The target is an EthD domain-containing protein from Hypocreales.

Target sequence: MSYVVTVLYPHREGATFDHKYYLDKHMPLVDRHWKPAGLQKWEIVDFDFSADGKAPQFSVAAVLTWKDEESSKAALAGPGGAEIVGDIVKFSSEQPIIIAGRLAATG

Starting nanobody, numbered sequentially along the chain: QVQLVETGGGLVQAGGSLRLSCAASGNIFGLIVMGWYRQAPGKQRELVAAITSKGGPVYADSVQGRFTISRDNAKNAVYLQMNSLTPEDTAVYFCNAYILRSFPLAILYAYWGQGTQVTVSS

Modelled complex:
């Protein structure tokens, strides 16, 4: 069953996120390593508002849909995991928050 | 708290070899990736090599075939064997660790060593 890993980059004073590097360099790196390992798609969300009218708590999310939970965990521990994780410093000042779960429904 | 202690830097002639060592200590539960980055004057810090606890070493294109990363999980240590060194390899080399903390939130933290200078003379 599909497994969705969501990577959230905090938005806070002084935080930086290089969108151009992320889309031009980081996501192709993710494709090269993780598509063969069971990543089915990725979607990038740029948050631009919060319902309370304040700046969003997160600036960017990556929503990664994997073939299954086992594939997602094996990929992080596999050959590309070190390179992909190590690339974060190139585009984000912030440590990401990672939450994950099974795809329960679609509409 | 996490400490990363680097050793093995120094001055070497072109064509020579060096071996860098780094040991992680402290609160290291959840350690998933260790590696080496380098930064030359006026340049961005760049990945040199990294490895997970399950293996899977990766290398920058510029060092592929010349550098070998290895890991001793019992000592929580990572090593970088650097062969066929050229002046372009001159940089401060930083040990790095990524640790996933799962409470209260699952956050991936990056930790860095102080750096060790590698200088390759022609």
């Amino acid at each position: 069953m599909s497994y969705v890993v969501t990577v959230l980059y905090p938005h806070r004073e002084g935080a930086t996120f290089d969108h151009k590097y992320y889309l031009d360099k980081h996501m192709p790196l993710v494709d090269r390593h993780w598509k063969p390992a069971g990543l089915q798609k990725w979607e990038i969300v740029d948050f631009d508002f919060s319902a309370d009218g304040k700046a969003p708590q997160f600036s960017v999310a990556a929503v990664l849909t994997w073939k299954d939970e086992e594939s997602s965990k094996a990929a992080l521990a596999g050959p590309g995991g070190a390179e992909i994780v190590g690339d974060i410093v190139k585009f984000s000042s912030e440590q990401p928050i990672i939450i994950a779960g099974r795809l329960a429904a679609t509409g | 708290q996490v400490q990363l202690v680097e050793t093995g830097g120094g001055l070497v002639q072109a064509g020579g070899s060096l071996r860098l060592s780094c040991a992680a200590s402290g609160n290291i539960f959840g350690l998933i990736v260790m590696g080496w980055y380098r930064q030359a004057p006026g340049k961005q810090r760049e990945l040199v090599a990294a490895i997970t606890s399950k293996g899977g070493p990766v290398y920058a294109d510029s060092v592929q075939g010349r550098f070998t990363i290895s890991r001793d999980n019992a000592k929580n240590a990572v090593y970088l064997q650097m062969n066929s060194l050229t002046p372009e390899d001159t940089a401060v080399y930083f040990c790095n660790a990524y640790i996933l903390r799962s409470f209260p939130l699952a956050i991936l933290y990056a930790y860095w060593g102080q750096g060790t200078q590698v200088t390759v003379s022609s």

All structures and binding effects described here come from computational prediction, and none was measured.

The first candidate combined L108M and A110G, both in the binder's CDR3, and ranked far better than the starting design. L108 had rested against target I98, in a strand. M108 kept that contact, reached the helix residue L76 and formed a backbone-to-backbone hydrogen bond with I98. Where A110 had only grazed target Q95, G110 hydrogen-bonded to it through its backbone. Elsewhere, binder N96 and Y98 gained hydrogen bonds to Q95, and binder K54 met target A77, while binder V33 lost target A82. A flexible methionine and a small glycine may have let the loop settle closer, though their contributions could not be separated. This candidate became the baseline.

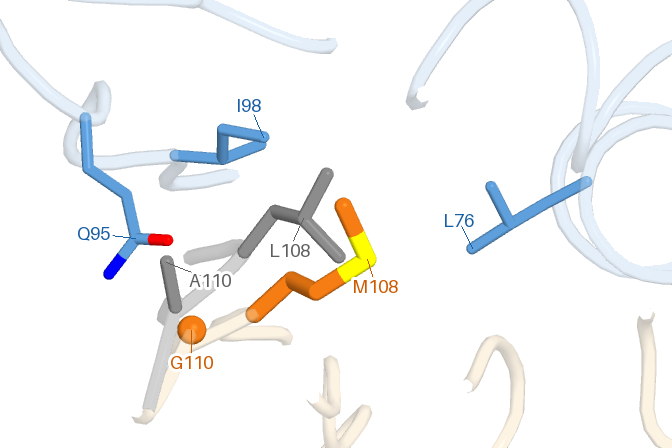
L108M and A110G near target L76, Q95 and I98, with the old binder laid onto the new pose, old side chains in gray, new ones in orange and target residues in blue. These views use one predicted model apiece and draw its polar contacts as dashes; the description keeps to bonds found in a majority of the models.

Next, P57T in CDR2 ranked better. The proline had made no lasting contact with the target, and the threonine only brushed target A82, while binder W112 lost a hydrogen bond to target Q95. These contacts do not explain the gain, although removing proline's rigid ring may have let the backbone relax. T57 was carried into the baseline.

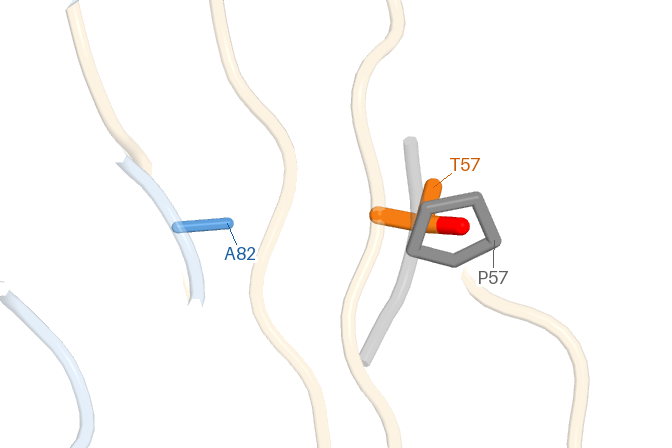
P57T beside target A82.

I51L, also in CDR2, gave a poorer predicted binder and was dropped. I51 had touched target A82 only lightly, and L51 had no consistent contact. So small a loss explains little; moving the side chain's branch point may instead have altered how the residue supported its own loop.

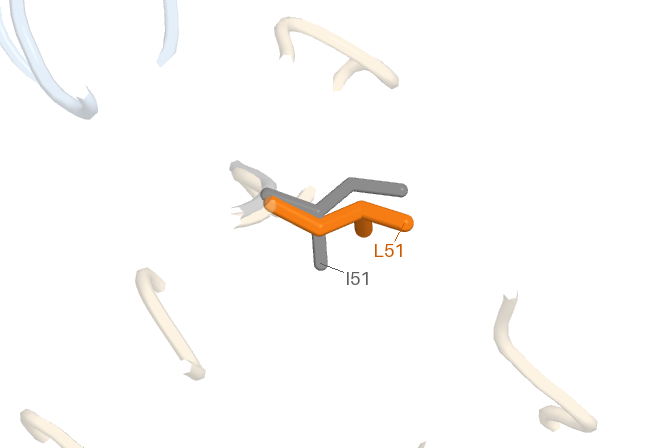
I51L, with no target residue close enough to be drawn.

Pairing G30R in CDR1 with G56D in CDR2 produced a candidate that ranked higher. Position 30 stayed clear of the target as either glycine or arginine. G56 had merely skimmed target A82, but D56 lay against target G78 and P79 and hydrogen-bonded to the backbone of G80, G81 and A82. Here a target loop runs into a helix, and the free backbone NH groups at the start of a helix are natural partners for a carboxylate. That makes D56 the likelier source of the gain, although it was not tested alone. Both changes joined the baseline.

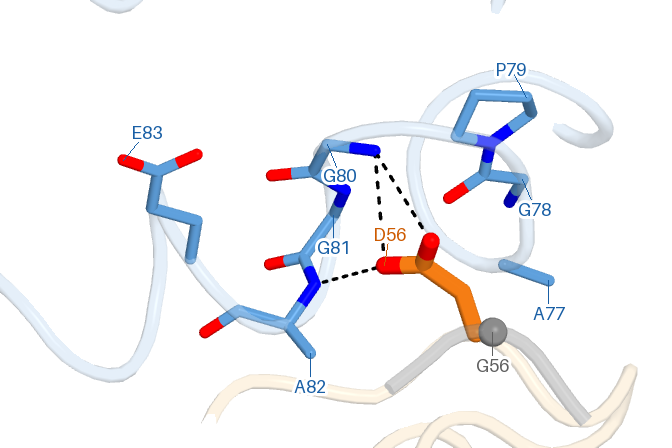
G56D beside the target stretch from A77 to E83.

With F29D in CDR1 and K54G in CDR2, the ranking was essentially unchanged. Neither residue at position 29 engaged the target. K54 had leaned on target A77, and glycine retained only a trace of that contact. The lysine's packing therefore seemed to matter little, unless the two changes offset each other. The baseline stayed as it was.

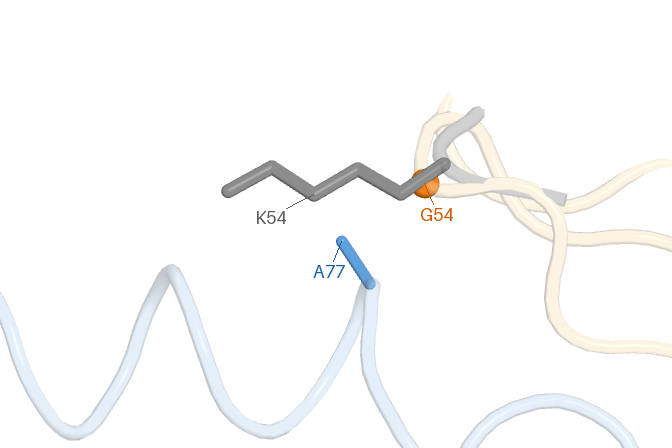
K54G near target A77.

K54G was then combined with another CDR2 change, V58N, and the pair ranked lower. G54 again had only a faint contact with target A77. N58 sat against target A82 and E83, as valine had, but brought a polar amide to a spot next to alanine's methyl group. Since K54G had been tolerated in the previous pairing, suspicion fell on V58N. Neither change was kept.

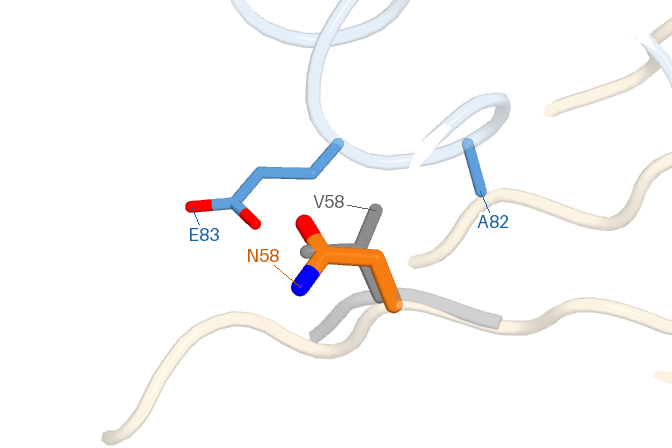
V58N against target A82 and E83.

A candidate with A50Y and V58H, both in CDR2, ranked far worse. In the baseline, A50 had been just within reach of target A82, and V58 had covered A82 and E83. The variant could not be placed on the target with confidence, so its contacts were unknown. Two aromatic rings may have been too bulky for this close approach to the helix.

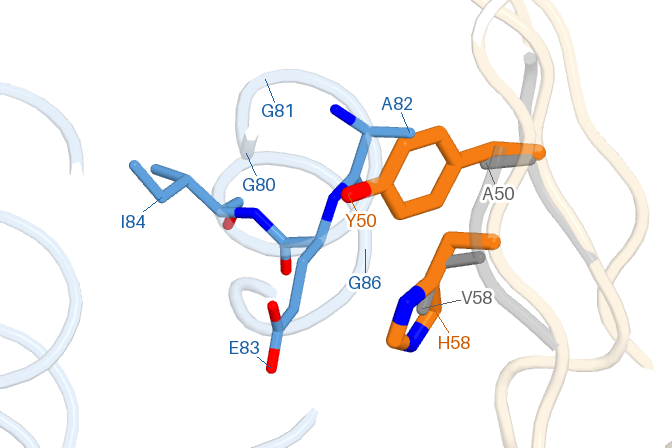
A50Y and V58H laid onto the earlier design's pose, near target G80 to I84 and G86.

The CDR1 changes I32W and V33N were computed to be strongly unfavorable together. I32 had contacted target L76, and V33 both L76 and V85, forming a small hydrophobic cluster. No reliable binding arrangement emerged for the variant. Tryptophan could have crowded the cluster, and asparagine could have placed a polar group among nonpolar side chains, but either might have been enough.

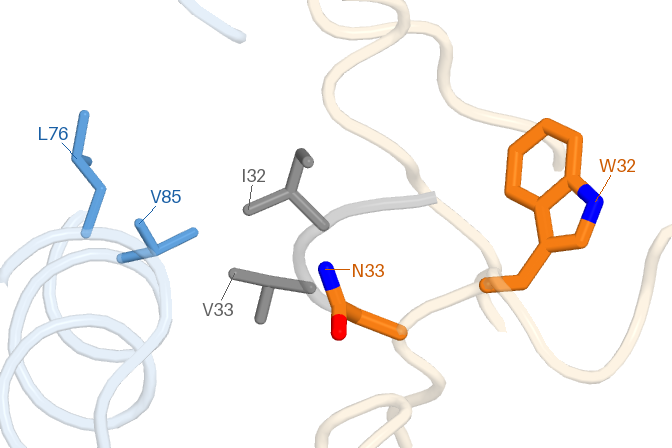
I32W and V33N near target L76 and V85.

Made on its own, V58N ranked far worse than the baseline. The valine's fit against target A82 and E83 gave way to an uncertain placement of the whole binder. This isolated the change as harmful, plausibly because an amide is costly to remove from water without a hydrogen-bonding partner. Why the penalty had been milder alongside K54G was unclear.

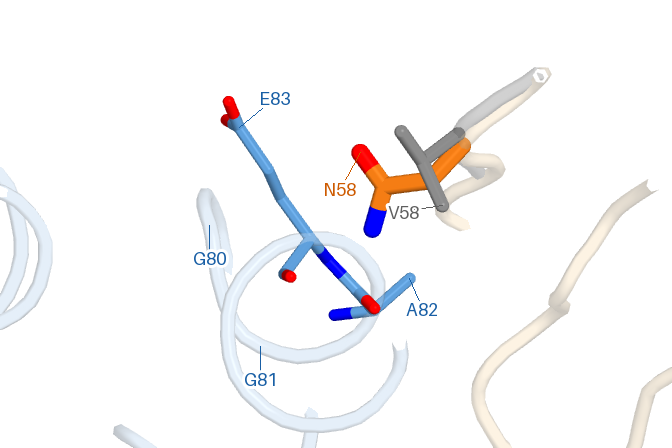
V58N laid onto the earlier design's pose, beside target G80, G81, A82 and E83.

Combining V33G in CDR1 with T52I in CDR2 yielded a much poorer predicted binder. V33 had bridged target L76 and V85. T52 had nestled against target A77, G81 and A82 while hydrogen-bonding to the backbone of A77. The variant's position on the target was unresolved. Glycine removes a hydrophobic side chain and isoleucine lacks threonine's hydroxyl, so both changes offered plausible reasons for the drop.

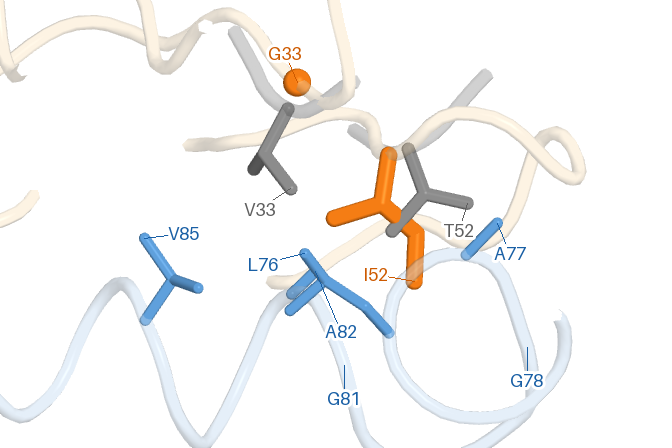
V33G and T52I laid onto the earlier design's pose, near target L76, A77, G78, G81, A82 and V85.

The binder change I99V, in CDR3, ranked level with the baseline and was not adopted. Neither isoleucine nor valine made sustained contact with the target. Removing one carbon while keeping a branched, nonpolar side chain apparently disturbed little.

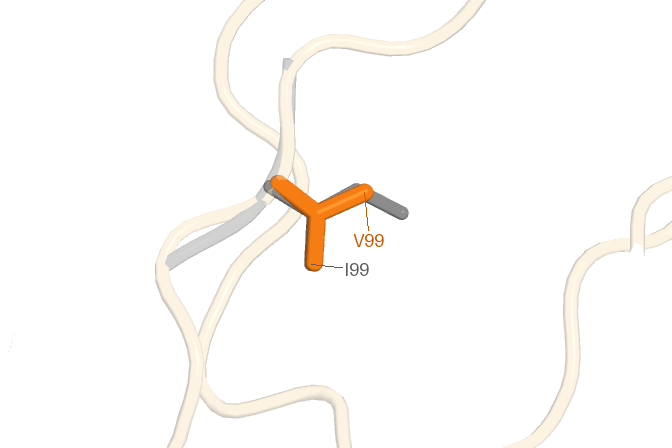
Binder I99V, with no target residue near enough to be shown.

G110D, also in CDR3, ranked far lower. In the current baseline, G110 had only light contacts with target Q95 and P96, yet the aspartate variant had no trustworthy modelled complex. The glycine may have mattered for the room it left or the backbone shape it allowed, and a charged side chain could have spoiled either. A position with few contacts can still be restrictive.

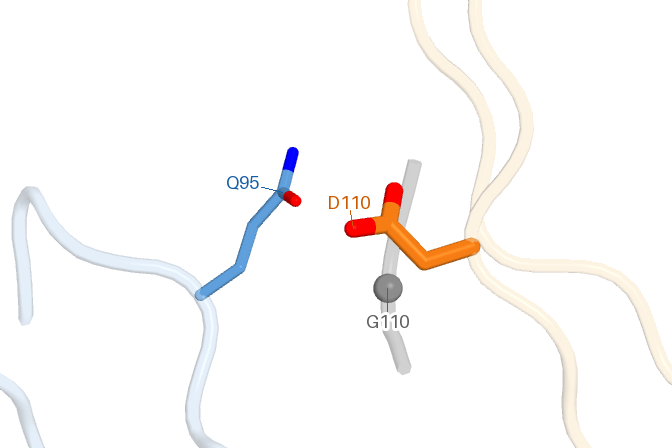
G110D near target Q95.

When V58N was paired with the CDR3 change Y109K, the candidate ranked far worse. N58 still lay against target A82 and E83. Y109 had rested on target I97, whereas K109 only glanced off P96 and I97. The looser strand contact may have contributed, but V58N had already caused a large drop alone, so the result said little about the lysine.

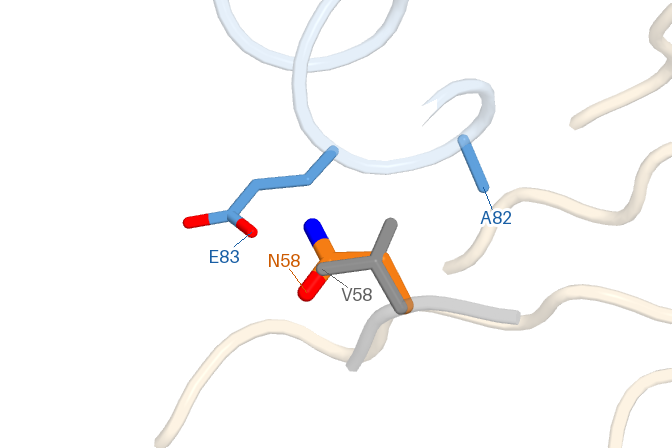
V58N next to target A82 and E83.

D56T in CDR2 together with Y98N in CDR3 was computed to be highly unfavorable. D56 had contacted target G78 and P79 and bonded to the backbone from G80 to A82. Binder Y98 had spanned target V85, Q95 and P96, with a hydrogen bond to Q95. The prediction did not settle on a dependable complex. Threonine lacks aspartate's charge and asparagine lacks tyrosine's broad ring, so two separate anchors may have weakened at once.

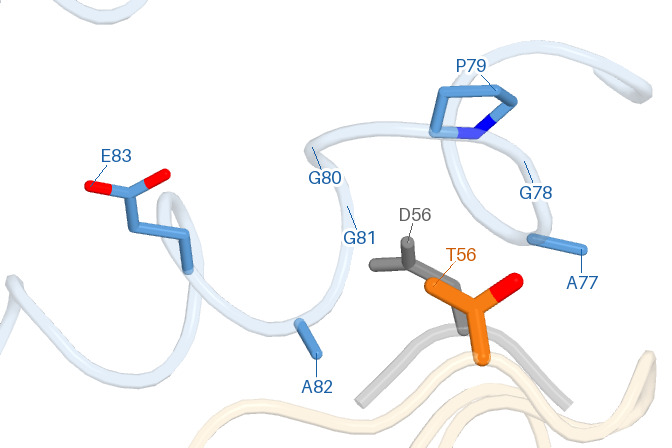
D56T laid onto the earlier design's pose, alongside target A77 to E83.

Another candidate joined D56T to I32L in CDR1, and it too ranked far lower. I32 had touched target L76 and D56 had capped the helix, but the variant's contacts were too uncertain to read. Because leucine preserves isoleucine's size and nonpolar character, the loss of the carboxylate seemed the likelier cause. That remained an inference, since I51L had shown that even this conservative exchange could carry a cost.

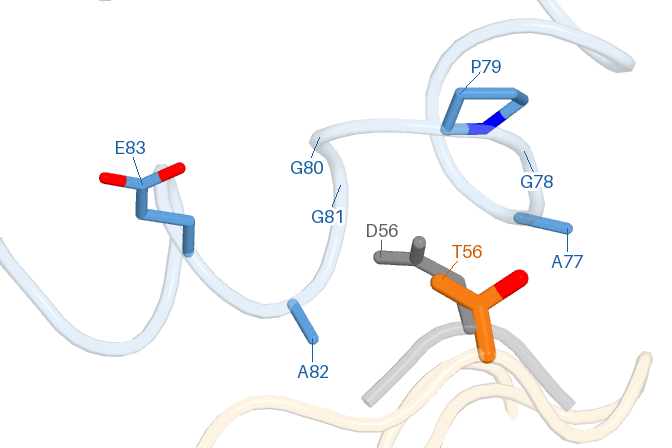
D56T laid onto the earlier design's pose, with target residues A77 through E83.

Y109K alone ranked about the same as the baseline, which was retained. Like the tyrosine, K109 lay against target I97, and the hydrocarbon portion of lysine can plausibly stand in for a ring at a partly exposed contact. This supported V58N as the main liability in their earlier pairing.

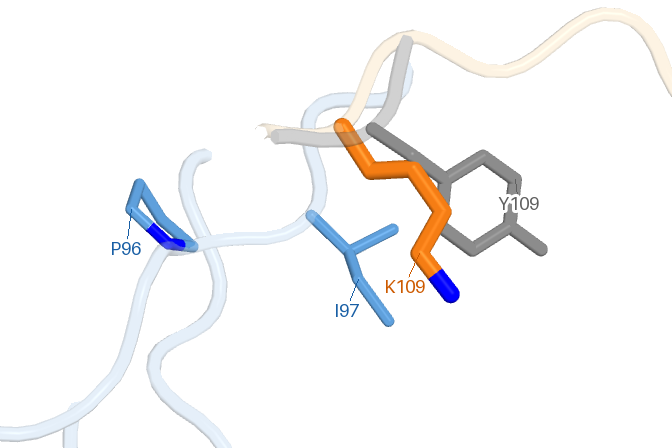
Y109K beside target P96 and I97.

K54N in CDR2 with Y98A in CDR3 made a far poorer predicted binder. N54 kept the lysine's contact with target A77 and added a hydrogen bond to its backbone. A98, however, lost the tyrosine's contacts with target V85, Q95 and P96, including the hydrogen bond. The binder shifted, and D56 lost its contacts with target G78 and P79 and its bond to G80. Removing the large ring probably left a gap, though K54N may have shared responsibility.

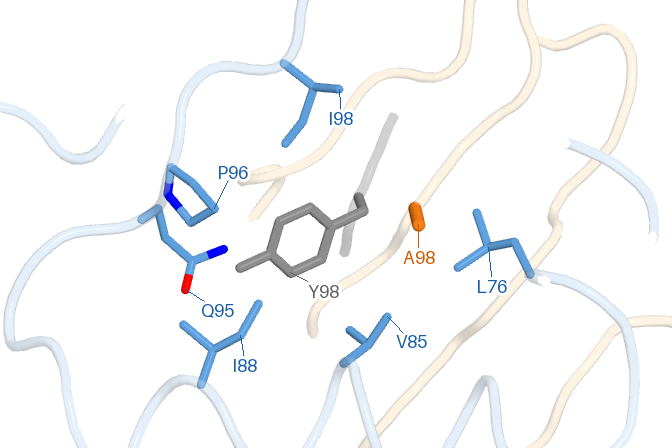
Binder Y98A among target L76, V85, I88, Q95, P96 and I98.

Paired with N96S in CDR3, K54N ranked worse and was not kept. Position 96 of the binder only brushed target Q95, before and after. N54 again touched target A77 and bonded to its backbone, but D56 lost its hydrogen bonds to target G80, G81 and A82. Both K54N candidates had thus disturbed D56, suggesting that the new bond came at the expense of the helix cap, although K54N was never isolated.

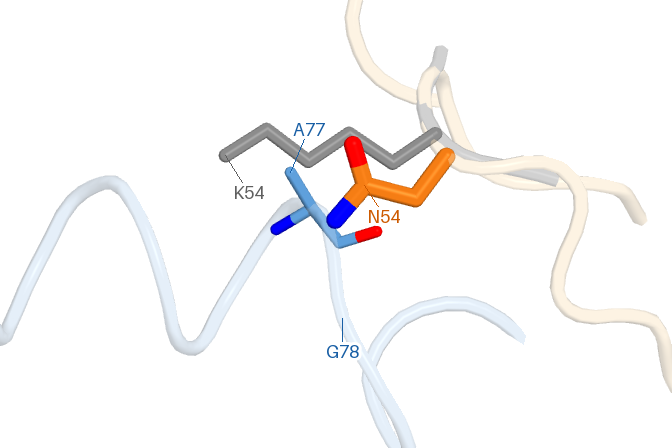
K54N near target A77 and G78.

The best design overall was the baseline established by the fourth candidate, carrying G30R, G56D, P57T, L108M and A110G. It ranked far better than the starting nanobody, and its interface was predicted with confidence.

Final sequence: QVQLVETGGGLVQAGGSLRLSCAASGNIFRLIVMGWYRQAPGKQRELVAAITSKGDTVYADSVQGRFTISRDNAKNAVYLQMNSLTPEDTAVYFCNAYILRSFPLAIMYGYWGQGTQVTVSS

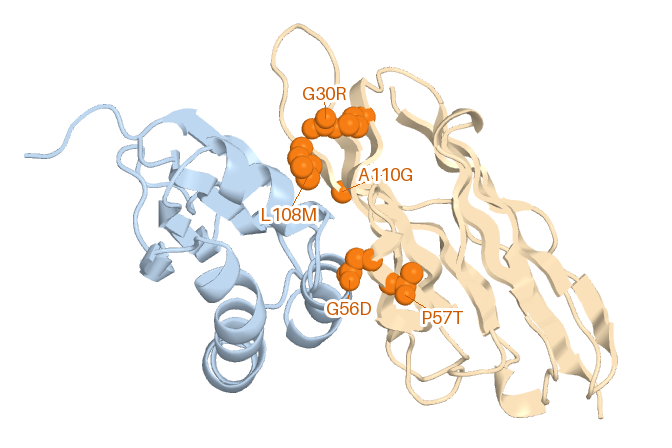
The final complex, with the target in pale blue, the binder in pale orange and the side chains that differ from the start as orange spheres.

Against this target, the predictions favored a binder that held both the helical region and the neighboring strand. At the start of the target's G81 helix, they favored an aspartate at binder position 56 to meet the exposed backbone, a threonine at 52 bonding to target A77, and a compact nonpolar valine at 58 over target A82 and E83. Threonine was preferred to proline at 57, and isoleucine to leucine at 51, for reasons the contacts did not reveal.

The target's L76 and V85 were best served by the aliphatic binder residues I32 and V33, with Y98 reaching from V85 to Q95 and P96. Along the strand, the favored combination was M108, contacting target L76 and I98, and a glycine at 110. Binder I107 against target I99 and the framework residues Y37, L47 and W112 around target G86, V89 and Q95 completed the interface, but were never varied. Binder positions 29, 99 and 109 appeared more forgiving.

The clearest changes to avoid were asparagine at 58 and aspartate at 110, each strongly unfavorable alone. Evidence from paired changes also argued against bulky rings at 32, 50 and 58, shrinking Y98, replacing V33 or T52, and giving up the D56 carboxylate. The predictions did not favor a new hydrogen bond at 54 when it came with the loss of those at the helix cap.